# Swaps in a minibinder against a bacterial HPr domain-containing protein

The target was a bacterial HPr domain-containing protein: MKDNNITVNLPRNTEDHPVAMLVQIASRFQSRIYMSEGSRRVNAKSIMGMMALGLNNGSKLYVSAEGEDEEAAITAISDYLLGEAI

The starting minibinder was: SGMPLRLLKRLLRKLLPIARFLARKTRARVGGRASGADERAVDSAVGAFRDIVNEVVGIPDDADVSPRRLAQLKDKLDSDFVTVVEAREAL

Predicted structure:
Amino acid sequence: MKDNNITVNLPRNTEDHPVAMLVQIASRFQSRIYMSEGSRRVNAKSIMGMMALGLNNGSKLYVSAEGEDEEAAITAISDYLLGEAI
Amino acid sequence: SGMPLRLLKRLLRKLLPIARFLARKTRARVGGRASGADERAVDSAVGAFRDIVNEVVGIPDDADVSPRRLAQLKDKLDSDFVTVVEAREAL
């Protein structure tokens, strides 16, 4: 299992749909990927779960990935949430 | 499940423009190199997702929707969105 604690830092004016983009990124990996904020834990591959959680700048998220490609998954998710190009 | 109908409907209203955005982004990315069948698959998947979103948004806020029915609707929404993602990846 690979994990990371991330403070969300997404561009304000160009990404109107960051939740949908994150779900697409997560869905490319075989690993199981979860996002947690406080007591809420959501499957990163679920559009309804991720919409309910939300991606708000300044929020602290715990991200975990477990599977064959877990290191690549955690890196890609972390880079996206920090506002870096994939 | 636990998500109230009102919250579900609010989230779904935000998702409609996202489905259109994903369909447009797919066409731009492939630049016409995909077959017409591949583009029709994306359009069909987006259409199915839009249809279920509109169905749920159309349920009155005070309707007596069972928790089991709400869970089924959420599962269908997740499944239909996965189909959109998979159709885009096939291009």
């Amino acid at each position: 299992m690979k994990d990371n604690n991330i403070t969300v830092n997404l561009p304000r004016n160009t990404e109107d749909h960051p939740v949908a983009m994150l779900v697409q990124i997560a869905s490319r990996f075989q690993s199981r990927i979860y996002m947690s904020e406080g007591s809420r834990r959501v499957n990163a591959k679920s559009i309804m779960g991720m919409m309910a959680l939300g991606l708000n700048n300044g929020s602290k998220l715990y991200v975990s990935a477990e599977g064959e490609d877990e290191e690549a998954a955690i890196t890609a998710i972390s880079d996206y949430l920090l506002g870096e190009a994939i | 499940s636990g998500m109230p109908l009102r919250l579900l409907k609010r989230l779904l209203r935000k998702l409609l423009p996202i489905a259109r955005f994903l369909a447009r982004k797919t066409r731009a990315r492939v630049g016409g190199r995909a077959s017409g069948a591949d583009e029709r698959a994306v359009d069909s998947a987006v259409g199915a997702f839009r249809d279920i979103v509109n169905e749920v948004v159309g349920i009155p806020d005070d309707a007596d929707v069972s928790p089991r029915r709400l869970a089924q609707l959420k599962d269908k929404l997740d499944s239909d969105f996965v189909t959109v993602v998979e159709a885009r990846e096939a291009l």

All structures and binding outcomes described here came from computational prediction, and none was measured.

1. R88H, in helix 3 of the binder, left predicted binding about the same. Arg88 had made a hydrogen bond to the target's Gln24, and the shorter histidine made one too. New contacts elsewhere, including a hydrogen bond from the binder's Glu89 to the same glutamine, brought no net benefit. The starting design remained the template, the best design so far and the basis for the next swap.

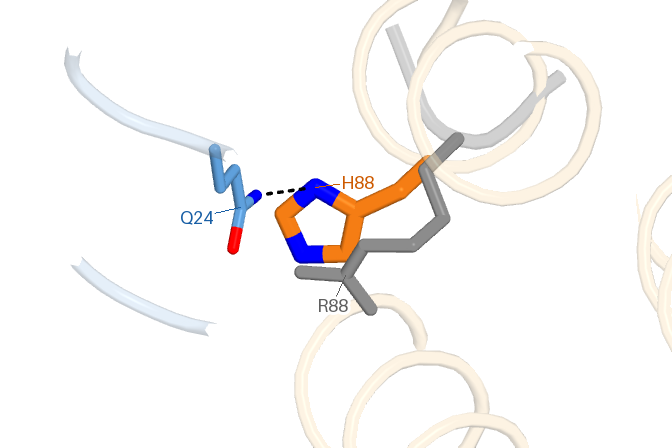
R88H beside the target's Gln24, with the old side chain in gray, the new one in orange and the target in blue. Only one of the repeated predictions is pictured each time, with dashes for its possible hydrogen bonds; some don't hold up in repeat predictions, and the text doesn't count them.

2. D78H and E89D, both in helix 3, were predicted to weaken binding greatly. Asp78 had formed hydrogen bonds with the target's Ser46 and the backbone of Ile47 and Met48, while Glu89 had formed a salt bridge with the target's Arg28. The candidate could not be placed reliably on the target, so its contacts were unknown. A small carboxylate suits a cluster of hydroxyl and backbone NH donors better than a histidine ring does, which made position 78 a plausible cause, although the paired swaps could not establish it. Neither was kept.

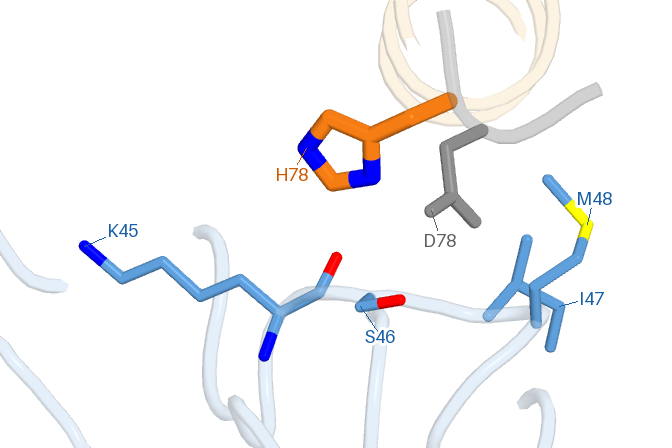
D78H with the target's Lys45, Ser46, Ile47 and Met48.

3. L12A and F21D, both in helix 1, came out far ahead in the prediction. Leu12 had rested against the target's Met48, which alanine hardly reached, and the binder's loop residue Met3 now lay against that methionine. Phe21 had leaned on the target's His17, whereas aspartate made a hydrogen bond to it. The binder also gained hydrogen bonds from Lys25 to the backbone of the target's Glu15 and from Glu89 to the target's Gln24, while its Phe81 lost contact with the target's Val23. A polar partner for His17 was a reasonable explanation, but neither swap could take the credit alone. This candidate became the template.

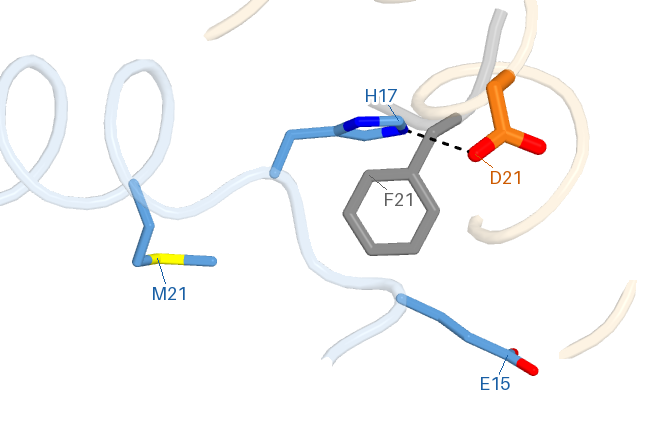
F21D with the target's Glu15, His17 and Met21.

4. L22Y, in helix 1, made no appreciable difference to predicted binding. Leucine had only grazed the target's His17 and Ala20, and tyrosine just as lightly brushed Ala20, Met21 and Gln24. The larger ring found no firm contact, suggesting that this position lay at the rim of the interface. The template kept Leu22.

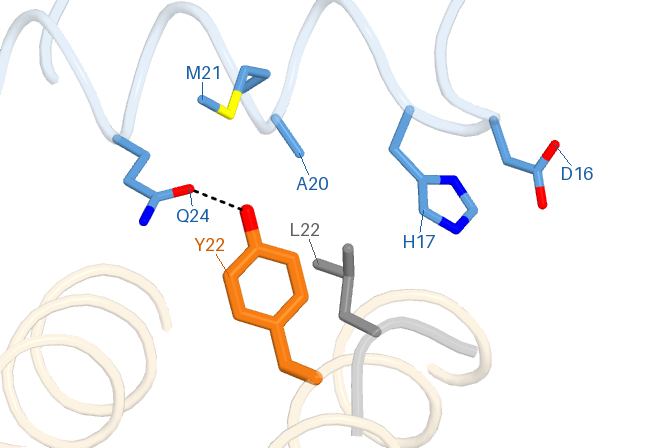
L22Y near the target's Asp16, His17, Ala20, Met21 and Gln24.

5. With R88I in helix 3, the binder was predicted to bind much more tightly. In this template Arg88 made only glancing contact with the target's Gln24, and isoleucine did no more, so direct contacts did not explain the gain. Elsewhere, the binder's Phe81 regained its packing against the target's Val23. A compact hydrophobic side chain may have helped helix 3 settle in a way that arginine and histidine did not. Ile88 was carried forward in the new template.

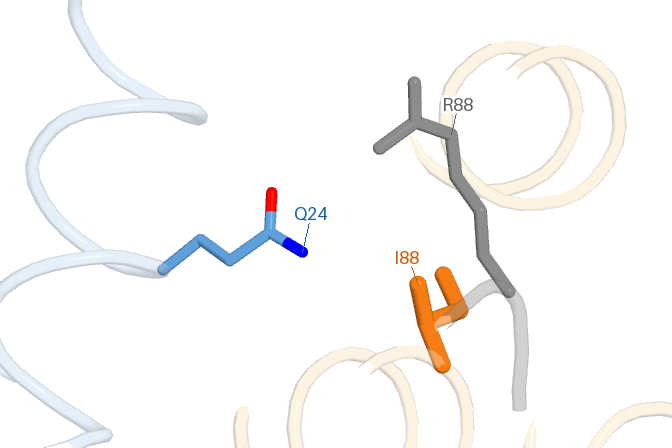
R88I next to the target's Gln24.

6. D21I, in helix 1, was strongly disfavored by the calculation. Asp21 had both packed against the target's His17 and formed a hydrogen bond with it, while isoleucine scarcely reached the ring. An aliphatic side chain cannot accept a hydrogen bond, so losing that polar pairing was the likely cost. Asp21 stayed in the template.

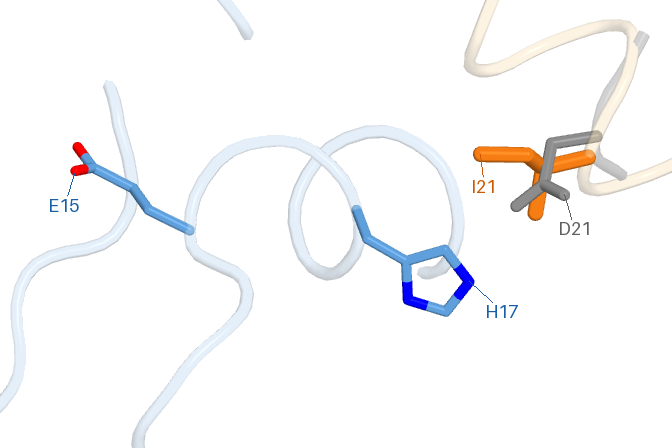
D21I with the target's Glu15 and His17.

7. K14R in helix 1 and E89A in helix 3 together came out level with the template in the prediction. Arginine lay against the target's Met51 as lysine had, consistent with both having a long aliphatic stem. Alanine gave up Glu89's hydrogen bond to the target's Gln24 and its salt bridge with Arg28, retaining only a faint contact with Gln24. Either those polar links contributed little or the two swaps offset each other. The template was unchanged.

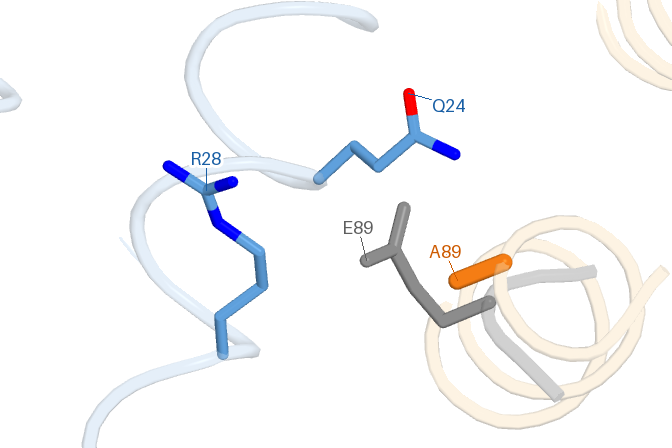
E89A with the target's Gln24 and Arg28.

8. M3F, in the loop near the binder's N-terminus, was neither favored nor disfavored by the calculation. Met3 had covered part of the target's Met48, and phenylalanine kept that contact while extending to Ala52. Both side chains suited this nonpolar patch, and covering more of it apparently added little. Met3 was retained.

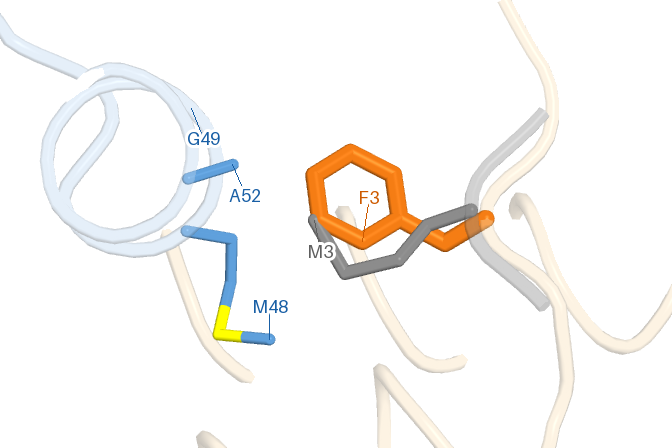
M3F with the target's Met48, Gly49 and Ala52.

9. The candidate carrying I88S in helix 3 was predicted to bind far more weakly. Isoleucine had only skimmed the target's Gln24, and serine made no consistent contact with the target. Farther away, the binder's Asp21 stopped packing against the target's His17, and its Phe81 came off the target's Val23. The loss seemed too large for so light a direct contact, which suggested that hydrophobic bulk at position 88 supported the binder's shape or seating. Serine's weaker preference for helices may also have contributed. The template kept Ile88.

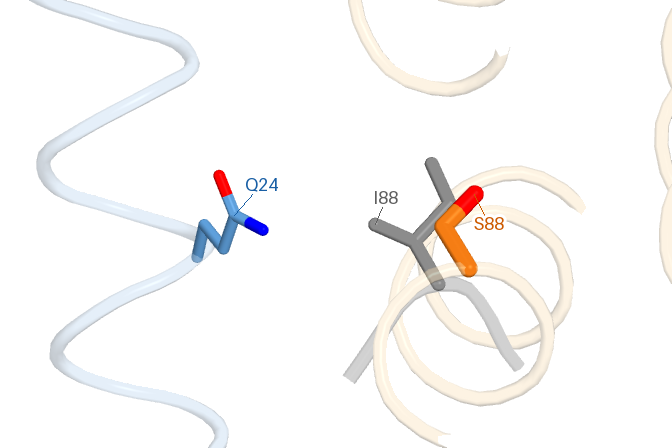
I88S beside the target's Gln24.

10. E89A, this time alone, left predicted binding essentially unchanged. The hydrogen bond to the target's Gln24 and the salt bridge with Arg28 again disappeared, now with no second swap to compensate. These links therefore appeared dispensable, perhaps because polar groups at the edge of an interface can be satisfied about as well by water. The swap was not adopted.

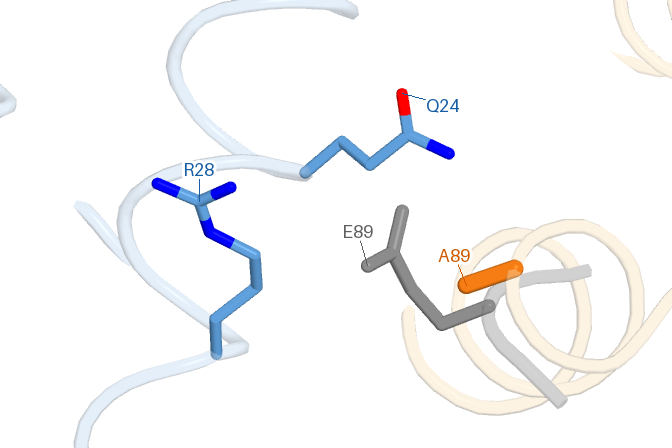
E89A alongside the target's Gln24 and Arg28.

11. D78L, in helix 3, came out far behind in the prediction. No dependable bound arrangement emerged for this candidate. Leucine resembles aspartate in its branching, but its side chain cannot make the hydrogen bonds that Asp78 had made to the target's Ser46 and the backbone of Ile47 and Met48. This single swap pointed to Asp78 as a polar anchor: despite the hydrophobic side chains nearby, this spot on the target seemed to need an acceptor. Asp78 was retained.

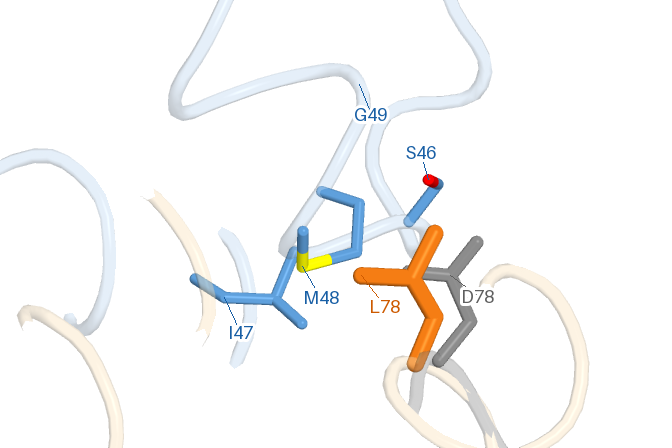
D78L laid onto the template's pose, with the target's Ser46, Ile47, Met48 and Gly49.

12. L15M in helix 1, combined with D78K in helix 3, was predicted to weaken binding severely. Leu15 had sat against the target's Ile47 and Met51, but the candidate's placement was too uncertain to show what either new residue did. Lysine put a long, positively charged donor where a short, negatively charged acceptor had been. Every replacement of Asp78 had left the pose uncertain, so D78K was the probable cause, and the effect of L15M remained unknown. Both swaps were dropped.

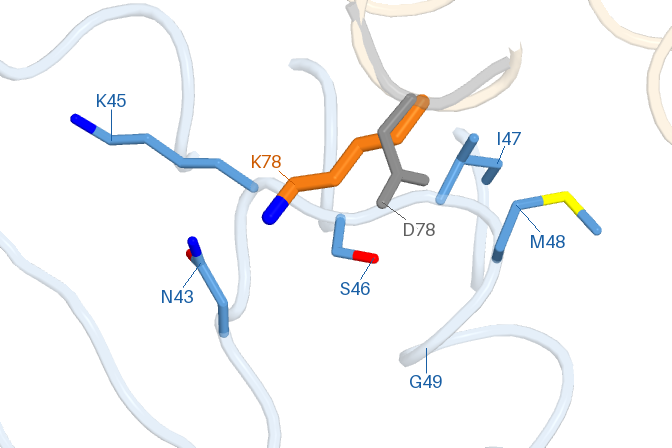
D78K laid onto the template's pose, with the target's Asn43, Lys45, Ser46, Ile47, Met48 and Gly49.

13. D21F, which restored the starting residue in helix 1, was heavily disfavored by the calculation. Phenylalanine still packed against the target's His17 but made no hydrogen bond to it. The binder's Ile18 gained contact with the target's Met51, and its Lys25 formed a salt bridge with the target's Glu15, while its Leu8 lost contact with the target's Met48. Taken with D21I, this suggested that nonpolar contact could not replace the hydrogen bond to His17. Because Ala12 stayed in place, the comparison also showed that Asp21 mattered in its own right, leaving the value of L12A unresolved. The template stood.

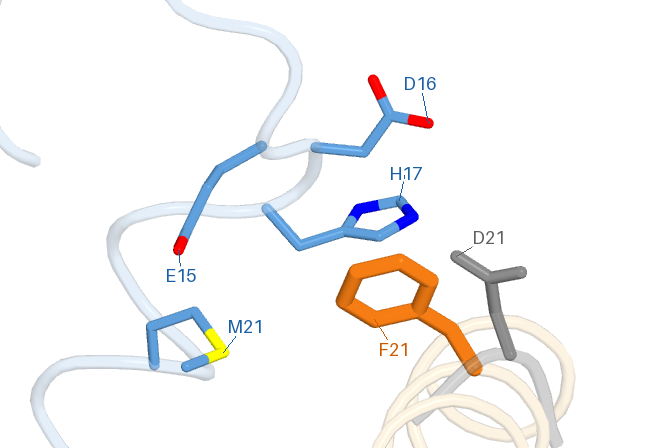
D21F with the target's Glu15, Asp16, His17 and Met21.

14. L15A, in helix 1, was predicted to strengthen binding. Leucine had contacted the target's Ile47 and Met51, whereas alanine touched only Met51, so the contacts alone did not account for the improvement. The smaller side chain may have eased crowding against this hydrophobic patch, or alanine's strong preference for helices may have steadied helix 1. This candidate became the template.

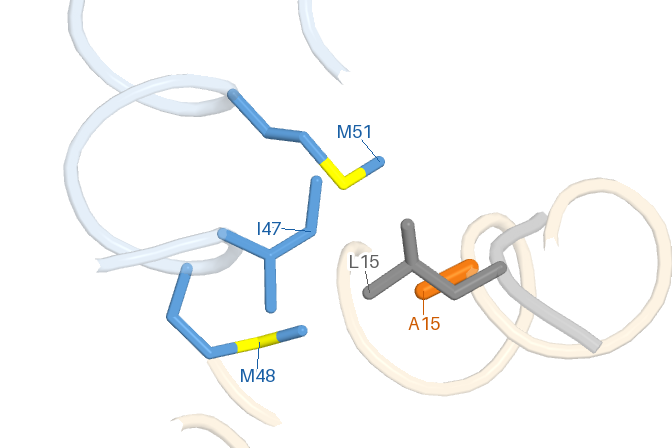
L15A with the target's Ile47, Met48 and Met51.

15. P17A in helix 1 and V85L in helix 3 had little net effect on predicted binding. Neither residue at position 17 made lasting contact with the target. Val85 had rested on the target's Gln24, and leucine kept that contact, reached Val23 and added a backbone hydrogen bond to Gln24. Meanwhile, the binder's Phe81 shifted from the target's Val23 to Ala20, its Leu22 met the target's His17, and its Glu89 lost the hydrogen bond to Gln24. The interface appeared to have traded contacts of similar worth, and neither swap was carried forward.

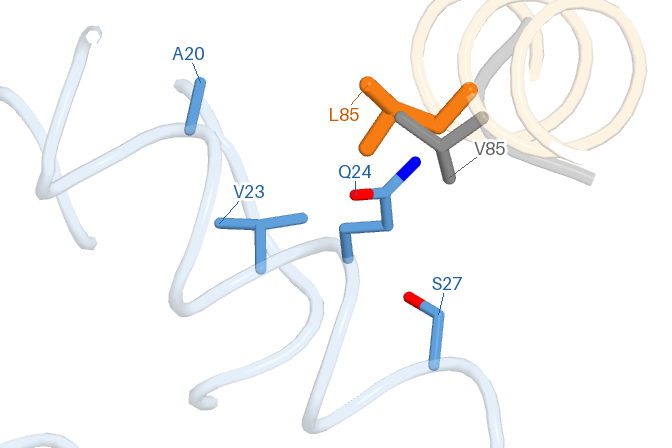
V85L with the target's Ala20, Val23, Gln24 and Ser27.

16. D43E, in helix 2, was predicted to bind about as well as the template. Neither aspartate nor glutamate engaged the target. A swap that preserved the charge and added a methylene group away from the interface had little evident means of changing the outcome. The template kept Asp43.

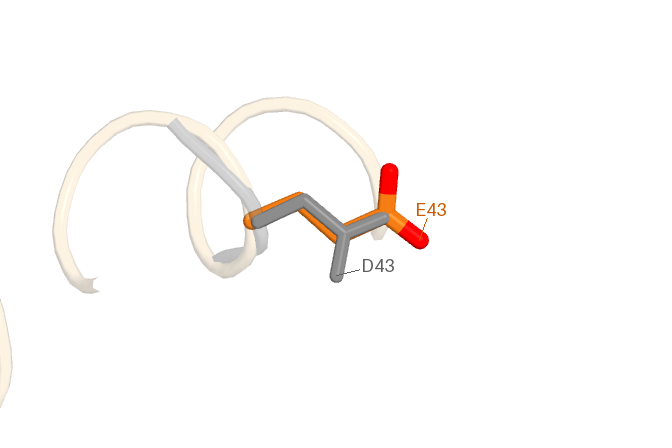
D43E, with no target residue near enough to be drawn.

The best design was candidate 14, which carried L12A, L15A, F21D and R88I and was predicted to bind far more tightly than the starting minibinder, with a confidently modelled interface.

Its sequence was: SGMPLRLLKRLARKALPIARDLARKTRARVGGRASGADERAVDSAVGAFRDIVNEVVGIPDDADVSPRRLAQLKDKLDSDFVTVVEAIEAL

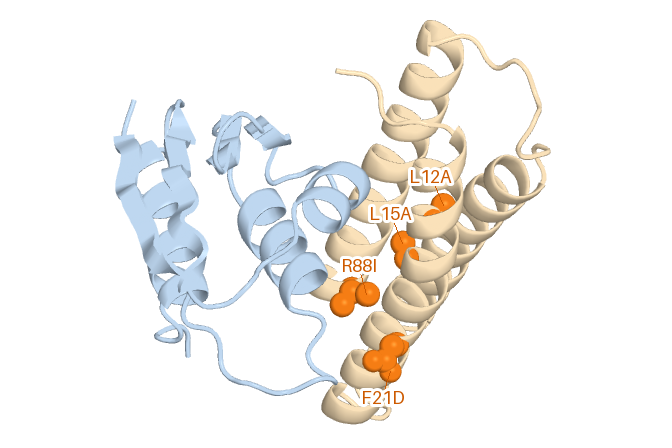
The whole final complex, with the target in pale blue, the binder in pale orange and the side chains that differ from the start as orange spheres.

Against this target, the predictions favored two polar anchors flanking a hydrophobic surface on binder helices 1 and 3. Asp78 met the target's Ser46 and the backbone of Ile47 and Met48, and Asp21 paired with the target's His17. The binder's Met3, Leu8, Leu11 and Leu77 gathered around the target's Met48, its Leu11, Lys14 and Ala15 lay against Met51, and its Phe81 covered Val23 and Ile47. Several of these packing positions were never varied, so their importance was inferred only from contacts. Alanine was preferred to leucine at binder position 15, and hydrophobic isoleucine was the best residue tried at 88, despite its slight contact with the target.

The calculation disfavored candidates with histidine, leucine or lysine at binder position 78, a nonpolar side chain at 21, or serine at 88. It was largely indifferent to the swaps tried at 3, 14, 17, 22, 43 and 85, and to losing the salt bridge at 89. Overall, the predictions favored keeping both aspartates, a small residue at 15 and isoleucine at 88 over adding bulk at the rim.